Side-chain swaps in a nanobody against an L7ae-like protein

The target is the 50S ribosomal protein L7ae-like protein from Oscillospiraceae: MCRSMPMYRRKKMSSKLTDCDNLVVGVRQAKRLLSERNVSKAYIAKDADPYITDPIIKKLKKLDIETEMVPSKKELGKMCKIDVDAAIAVIKKN

The starting nanobody, numbered sequentially along its chain, is: QVQLQESGGGLVQAGGSLRLSCAASGSTLKDRSAGWYRQAPGKQREFVAISLGGVTNYAGSVKGRFTISRDNAKNTVYLQMNSLEPEDTAVYYCNVWIGLEEYWGQGTQVTVSA

Folding the sequences together gives this model.
């Protein structure tokens, strides 16, 4: 999960920003990282197409990966700081 | 079993402030989706604010006036409502997702008089 931080002086870095660097958005990227066993947490939008999300939820459960629902694709996109809706976002292990 | 208890509603004059609380039991709210919705008489329930992973977002009608926050030690999420207007009159509901399950509080009435 990316935390909001002031960005105004270029290149201010902190160790807490590693969670932002590990956030990956999108169905294709989530599937890839899951196949690599490189997912520590997942976020799934409740209003996303179940044809797309149900197989991924099933795999997340099988791998015992912490999964959190988010009310909508719009809110997940905003959480991820992108201008588009997001059905799925994951956090890489490393 | 997860339960959510809202408090802090009441009657307030326009321009005033209220702070709503939503205390959870049965599970921690840390790192969970937690938010507030409201429903005015004769209208559909609408989004007000959400806190998810340290990122907050607000409905446009309340942005700049309302602030969502958390106290993990008390397992409680708050909605600070400033500069209240009569149009903010509604029942306010706490909403939390824990894993794949959705939970709602019972609602707390906020009434803003002119």
């Amino acid at each position: 999960m990316c935390r909001s931080m002031p960005m105004y002086r270029r290149k201010k870095m902190s160790s807490k920003l590693t969670d932002c660097d590990n956030l990956v958005v999108g169905v294709r990227q989530a599937k890839r990282l899951l196949s690599e066993r490189n997912v520590s947490k997942a976020y799934i939008a409740k209003d996303a197409d179940p044809y797309i999300t149900d197989p991924i939820i099933k795999k997340l459960k099988k791998l015992d990966i912490e999964t959190e629902m988010v009310p909508s694709k719009k809110e997940l996109g905003k959480m991820c700081k992108i201008d588009v809706d997001a059905a799925i976002a994951v956090i890489k292990k490393n | 079993q997860v339960q959510l208890q809202e408090s802090g509603g009441g009657l307030v004059q326009a321009g005033g402030s209220l702070r709503l609380s939503c205390a959870a039991s049965g599970s921690t709210l840390k790192d969970r989706s937690a938010g507030w919705y409201r429903q005015a008489p004769g209208k559909q329930r609408e989004f007000v604010a959400i806190s998810l992973g340290g990122v907050t977002n607000y409905a446009g009608s309340v942005k700049g006036r309302f602030t969502i926050s958390r106290d993990n030690a008390k397992n409680t999420v708050y909605l600070q409502m400033n500069s209240l207007e009569p149009e903010d009159t509604a029942v306010y509901y706490c909403n939390v997702w824990i894993g794949l399950e959705e939970y709602w509080g019972q609602g707390t009435q906020v009434t803003v008089s002119a």

Every structure here is a prediction, and every verdict on binding is computed from those structures, not measured.

Problem 1. The starting design is the template, meaning the best design so far. This step makes the swaps Asp31Tyr in CDR1, Gly53Phe in CDR2 and Ile98Ala in CDR3. Asp31 and Gly53 have no consistent partner, and Ile98 only grazes target Glu68. How does the variant compare?

Solution. It ranks worse, so the template stays. No reliable binding pose emerges, and the loss cannot be assigned to any one swap.

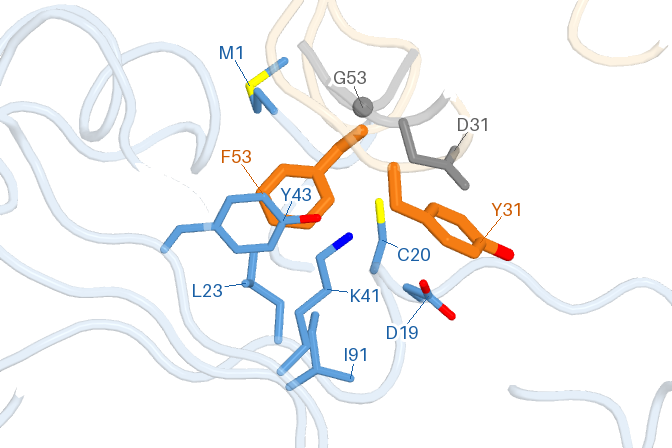
Gly53Phe and Asp31Tyr near target Leu23, Lys41 and Tyr43, with old side chains gray, new ones orange and target residues blue. Here and below, any dashes link polar atoms that lie close in one sampled model; the text goes by what most predictions agree on, which may be fewer bonds.

Problem 2. Ile98Thr alone puts a smaller, more polar residue at the CDR3 position that brushes target Glu68. What follows?

Solution. The calculation strongly disfavors the swap and cannot place the nanobody with confidence. So faint a contact does not explain this. Ile98, which is kept, may help shape its own loop.

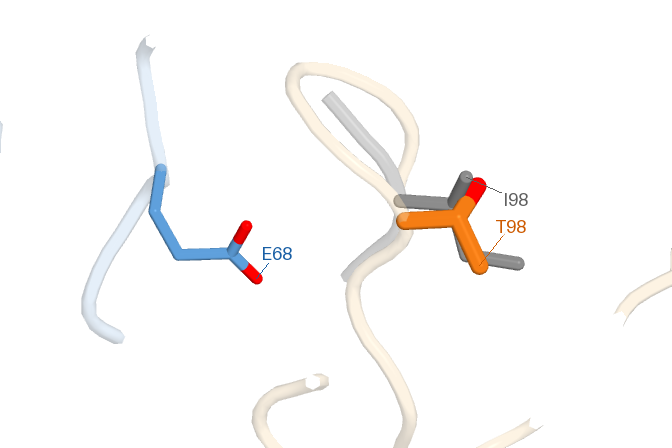
Ile98Thr beside target Glu68.

Problem 3. In CDR1, Arg32 lies against target Glu68 and forms a salt bridge with it. How does Arg32Tyr fare?

Solution. It ranks far worse, with no dependable pose, and Arg32 remains. Tyrosine is uncharged, so losing the salt bridge is the likely cause.

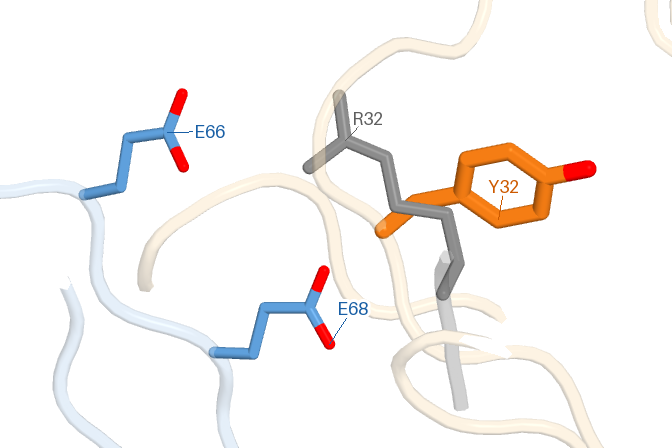
Arg32Tyr with target Glu66 and Glu68.

Problem 4. This step combines Asn57Lys in CDR2 with Ile98Asn and Leu100Ser in CDR3. Asn57 hydrogen-bonds to target Glu75 and rests on Lys78, Ile98 skims target Glu68, and Leu100 covers target Thr67 and Met69. What is the result?

Solution. The set is heavily disfavored and is dropped. Its placement is uncertain. Lysine may be repelled by target Lys78, and CDR3 loses two hydrophobic side chains, but these effects cannot be separated.

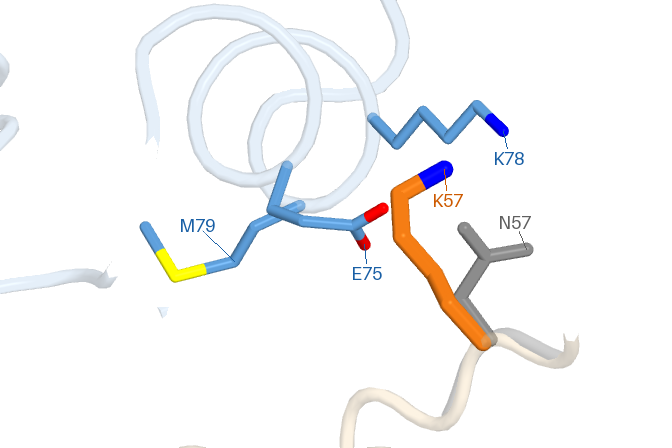
Asn57Lys with target Glu75, Lys78 and Met79.

Problem 5. Leu52 in CDR2 sits against the target's hydrophobic Val70 and Met79. What does Leu52Phe do?

Solution. The design ranks far worse and loses its well-defined pose, so leucine stays. Both residues are nonpolar, which suggests that the larger, rigid ring has the wrong shape for this patch.

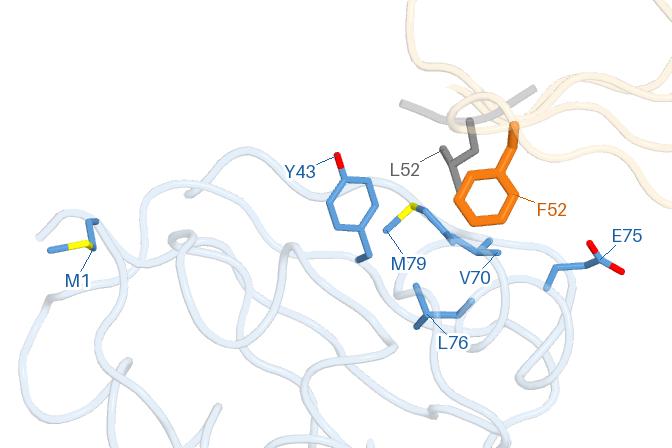
Leu52Phe among target Tyr43, Val70, Leu76 and Met79.

Problem 6. Arg32Tyr, Leu52His and Leu100Glu alter all three loops. On the target, Arg32 pairs with Glu68, Leu52 meets Val70 and Met79, and Leu100 meets Thr67 and Met69. Where does the combination rank?

Solution. It ranks far worse, yields no convincing complex and is discarded. Arg32Tyr is costly even alone, and polar replacements for both leucines may add to the damage.

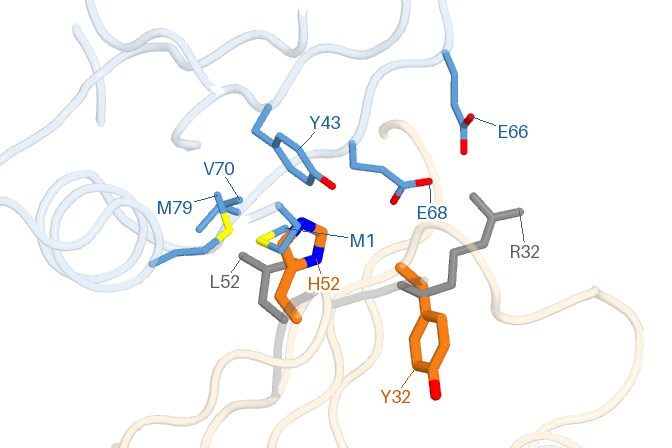
Leu52His and Arg32Tyr with target Glu68, Val70 and Met79.

Problem 7. Next come Asp31Tyr, Leu52Gln and Leu100Ile. Asp31 has no regular contact, Leu52 touches target Val70 and Met79, and Leu100 touches target Thr67 and Met69. How does the calculation respond?

Solution. It strongly favors the template and leaves the variant's position unresolved. Glutamine plausibly suits the nonpolar patch poorly, although the other swaps may share the blame.

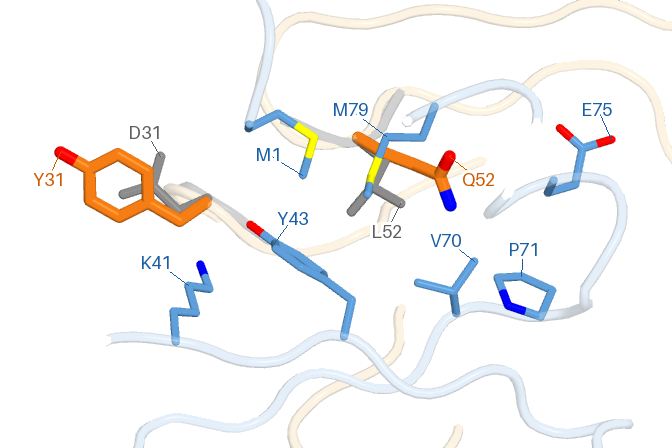
Leu52Gln and Asp31Tyr with target Lys41, Tyr43, Val70 and Met79.

Problem 8. Leu52Phe, facing target Val70 and Met79, is joined by Trp97Phe and Gly99Asp in CDR3. Trp97 spans target Lys46, Met69 and Pro71, while the Gly99 backbone hydrogen-bonds to target Glu68 and the backbone of Met69. What happens?

Solution. The variant ranks far worse and is set aside, lacking a trustworthy pose. Leu52Phe could account for that alone, so little is learned about the smaller ring at 97 or the acid at 99.

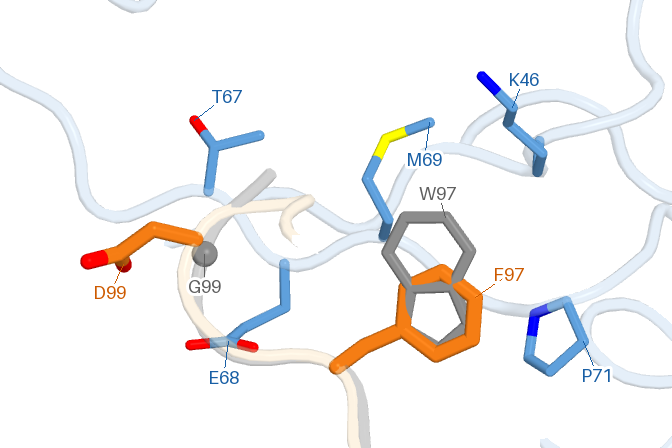
Trp97Phe and Gly99Asp with target Lys46, Glu68, Met69 and Pro71.

Problem 9. Consider Gly53Leu, Asn57Asp and Gly99Lys. Gly53 has no lasting contact, Asn57 engages target Glu75 and Lys78, and Gly99 bonds through its backbone to target Glu68 and Met69. How does this step fare?

Solution. It ranks better, and all three swaps enter the template. Leu53 reaches target Tyr43 and Met79. Asp57 forms salt bridges with target Lys74 and Lys78, though it also lies against the like-charged Glu75. Lys99 preserves the backbone bonds. The added packing and charge pairing probably help, but no swap is tested alone.

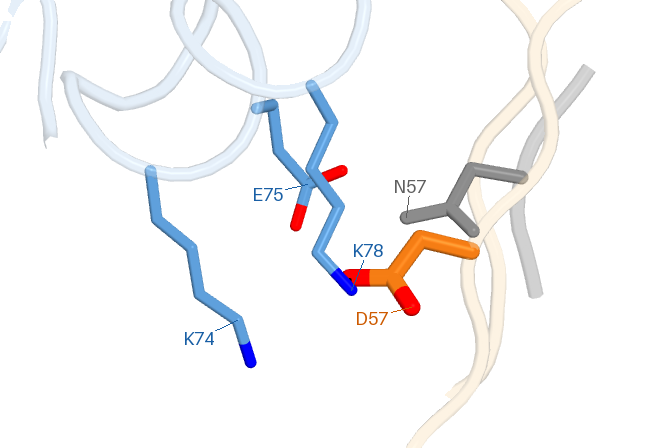
Asn57Asp with target Lys74, Glu75 and Lys78.

Problem 10. The swaps are Arg32Lys, Leu53Lys and Lys99Val. Arg32 bridges to target Glu68, Leu53 leans on target Tyr43 and Met79, and the Lys99 backbone holds target Glu68 and Met69. Which design is favored?

Solution. The template is, by a wide margin, and the variant finds no clear docking position. Possible causes include lysine's shorter reach at 32, a charge on nonpolar surface at 53, and a branched residue disturbing the backbone at 99.

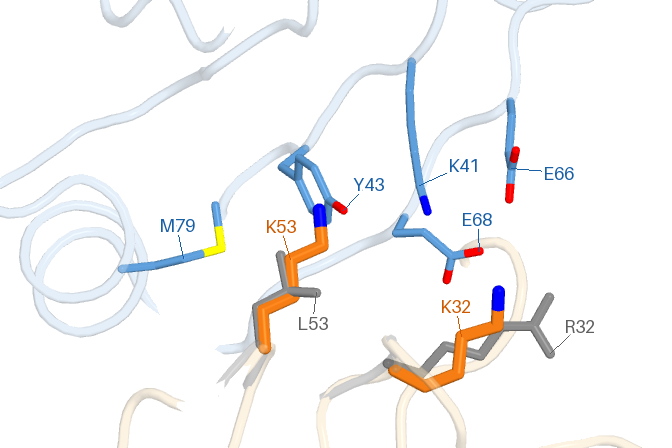
Leu53Lys and Arg32Lys with target Tyr43, Glu68 and Met79.

Problem 11. Val55 in CDR2 rests against target Lys78 and Met79. What is the effect of Val55Arg?

Solution. The ranking is about the same, and the template keeps valine. Arg55 touches target Met79, and binder Ser33 gains contact with target Val70. However, Leu53 leaves target Met79 and Asp57 loses its bridge to target Lys74. The new charge finds no partner, and the gains and losses appear to cancel.

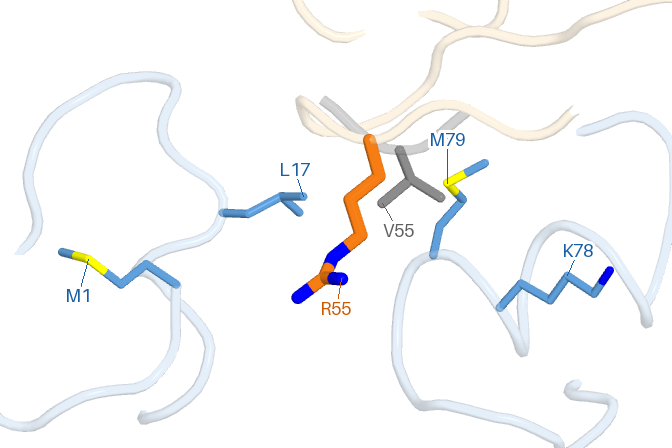
Val55Arg with target Leu17, Lys78 and Met79.

Problem 12. Ser33His in CDR1 comes with Leu53Phe and Leu100Ile. Ser33 just reaches target Met69 and Pro71, Leu53 contacts target Tyr43 and Met79, and Leu100 contacts target Thr67 and Met69. What is the outcome?

Solution. All three are dropped, as the design ranks far worse. Without a credible pose, there are no contacts to show which new shape is responsible.

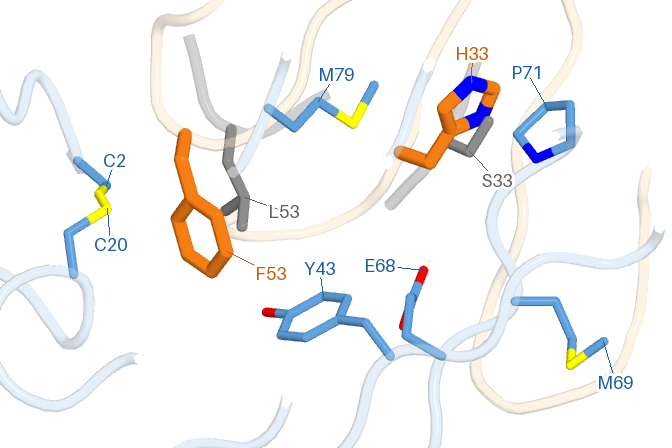
Leu53Phe and Ser33His with target Tyr43, Met69, Pro71 and Met79.

Problem 13. Ser33Phe comes with Gly54Ser and Leu100Tyr. Ser33 grazes target Met69 and Pro71, Gly54 in CDR2 has no stable partner, and Leu100 lies on target Thr67 and Met69. How does this design compare?

Solution. It ranks far better and becomes the template. Phe33 covers target Val70, Pro71 and Glu75, and Ser54 hydrogen-bonds to the backbone of target Cys2. Tyr100 keeps leucine's partners and extends to target Ile57 and Lys61, both in a helix.

The pose also shifts. Target Tyr43 gains a hydrogen bond from the Asp31 backbone and contact with Leu52, while binder Ile50, Leu52 and Leu53 give up target Pro71, Val70 and Met79, respectively. The two rings probably fill surface that the smaller residues left bare, though the credit belongs to the set.

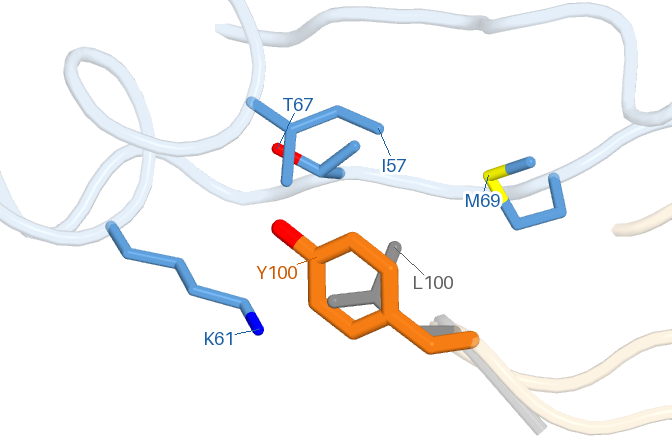
Leu100Tyr with target Ile57, Lys61, Thr67 and Met69.

Problem 14. This step tries Asp31Leu, Asp57Arg and Lys99Asn. Asp57 forms a salt bridge with target Lys78. The other two bond through their backbones, Asp31 to target Tyr43 and Lys99 to target Glu68 and Met69. What results?

Solution. The calculation sharply disfavors the variant and settles on no pose, so the template stands. Reversing the charge beside target Lys78 is a reasonable suspect, but it is not isolated.

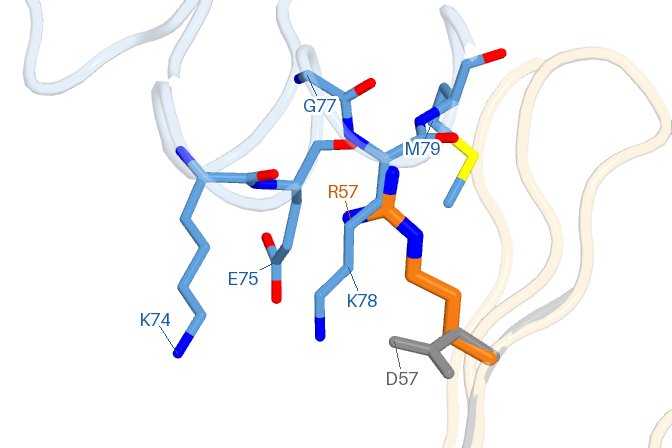
Asp57Arg with target Lys74, Glu75 and Lys78.

Problem 15. Take Asp31Glu, Ile98Phe and Tyr100Gly. The Asp31 backbone bonds to target Tyr43, Ile98 brushes target Glu68, and Tyr100 spreads over target Ile57, Lys61, Thr67 and Met69. Where does the variant rank?

Solution. It ranks far worse, cannot be reliably placed and is not kept. Glycine removes the whole side chain at 100, which likely costs packing, and step 2 suggests that replacing Ile98 may matter too.

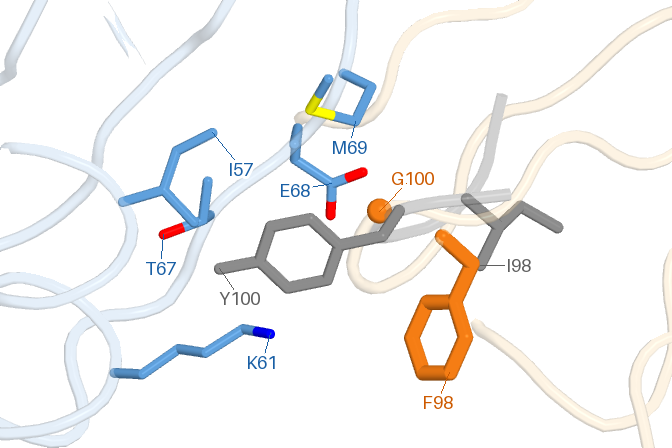
Tyr100Gly and Ile98Phe with target Ile57, Lys61, Thr67, Glu68 and Met69.

Problem 16. Arg32Lys, Ser54Tyr and Ile98Lys are made together. Arg32 pairs with target Glu68, which Ile98 lightly touches, and Ser54 bonds to the backbone of target Cys2. How are they received?

Solution. They are strongly disfavored, leaving the template unchanged. The complex is poorly defined, so the cause is uncertain. Tyrosine may crowd the target's N-terminus, or the lysines may be poor substitutes despite the nearby acid.

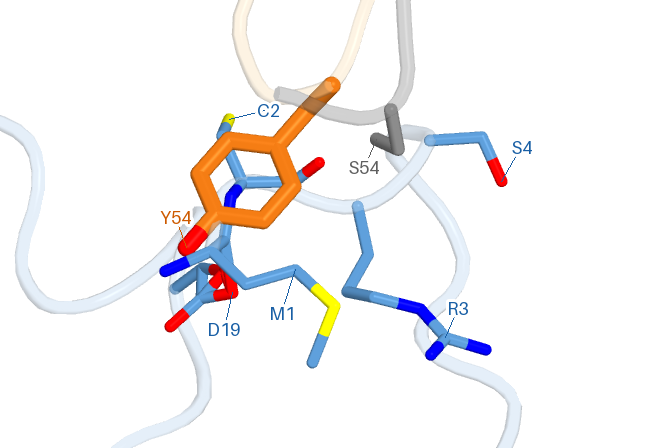
Ser54Tyr with target Met1, Cys2, Arg3 and Ser4.

Problem 17. Ser51Ala, Leu53Ile and Ser54Asn all fall in CDR2. Ser51 skims target Met79, Leu53 rests on target Tyr43, and Ser54 hydrogen-bonds to the target backbone at Cys2. What do these swaps do?

Solution. The design ranks worse, and the template is retained. Ala51 has no persistent contact, Ile53 only grazes target Tyr43, and Asn54 brushes target Met1 without the hydrogen bond. These chemically modest changes seem to loosen the loop's fit.

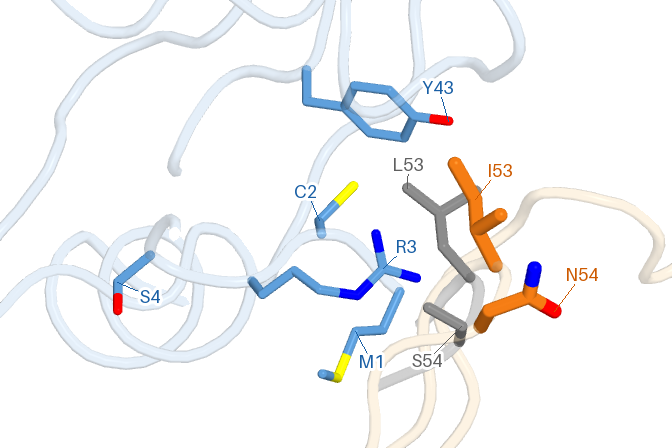
Ser54Asn and Leu53Ile with target Met1, Cys2 and Tyr43.

Problem 18. In the current template, Val55 lies against target Met79 and Lys81. How does Val55Arg fare here?

Solution. The calculation favors it, and it joins the template. Arg55 forms a salt bridge with target Asp21, lies along Leu23 and Met79, and hydrogen-bonds to the Met79 backbone. Elsewhere, Asp31 gains a salt bridge with target Lys41, Ile50 meets target Lys78, and Leu53 meets target Asp21. The same swap is neutral in step 11, so the pose shift of step 13 probably brings an acidic partner within reach.

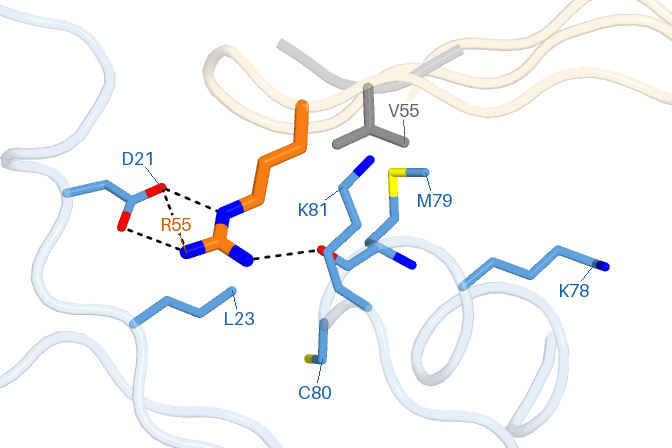
Val55Arg with target Asp21, Leu23, Met79 and Lys81.

Problem 19. The swaps are Asp57Tyr, Asn95Tyr and Tyr100Val. Asp57 now simply rests on target Lys78, Asn95 in CDR3 just reaches target Pro71, and Tyr100 covers target Lys61, Thr67 and Met69. What is the verdict?

Solution. The variant ranks far worse, has no secure pose and is rejected. Valine probably covers too little at 100, and the new tyrosines may crowd the interface, but their shares are unknown.

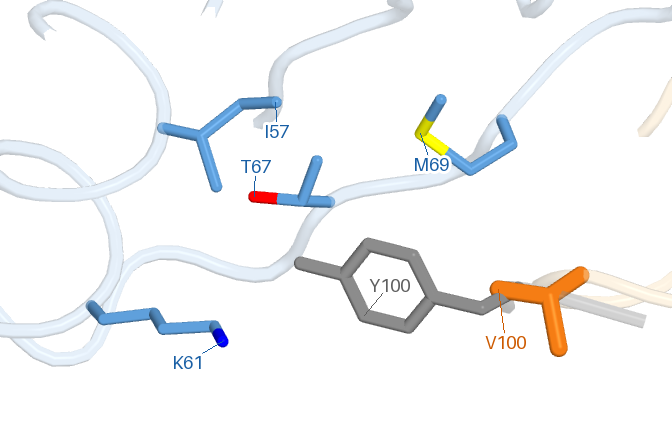
Tyr100Val with target Ile57, Lys61, Thr67 and Met69.

The best design overall is the template from step 18, carrying Ser33Phe, Gly53Leu, Gly54Ser, Val55Arg, Asn57Asp, Gly99Lys and Leu100Tyr. It ranks far better than the start, and its interface is predicted with confidence.

Its sequence is: QVQLQESGGGLVQAGGSLRLSCAASGSTLKDRFAGWYRQAPGKQREFVAISLLSRTDYAGSVKGRFTISRDNAKNTVYLQMNSLEPEDTAVYYCNVWIKYEEYWGQGTQVTVSA

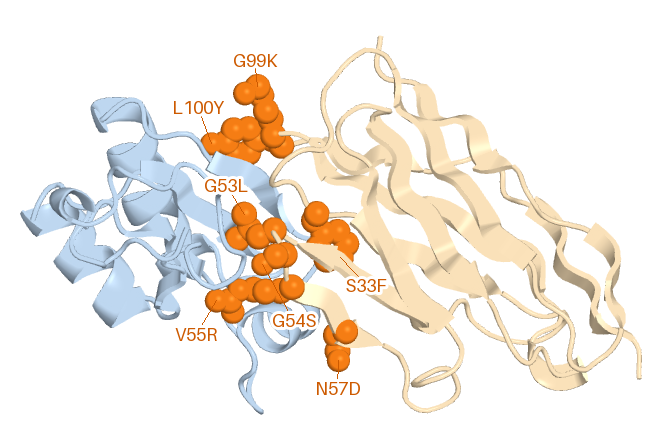
The whole final complex, with the target pale blue, the binder pale orange and side chains that differ from the start as orange spheres.

Against this target, the predictions favor a binder that holds the strand from Thr67 to Val70. Binder Arg32 supplies a salt bridge to target Glu68, and the backbone at 99 bonds to target Glu68 and Met69. Aromatic side chains surround this anchor: Phe33 over target Val70 and Pro71, Trp97 over target Lys46, Met69 and Pro71, and Tyr100 reaching to target Lys61. Framework Tyr37 adds a hydrogen bond to target Glu75.

In CDR2, the favored pattern is leucine at 52 and 53 on the target's Tyr43 and Met79 patch, a small residue at 54, arginine at 55 when the pose lets it reach target Asp21, and aspartate at 57 beside target Lys78. Asp31 in CDR1 likewise complements target Lys41.

The clearest things to avoid, each disfavored as a single swap, are tyrosine at 32, phenylalanine at 52 and threonine at 98, even though Ile98 hardly meets the target. Designs with a positive charge at 57 or a small side chain at 100 also rank far worse, though that evidence comes only from combined swaps.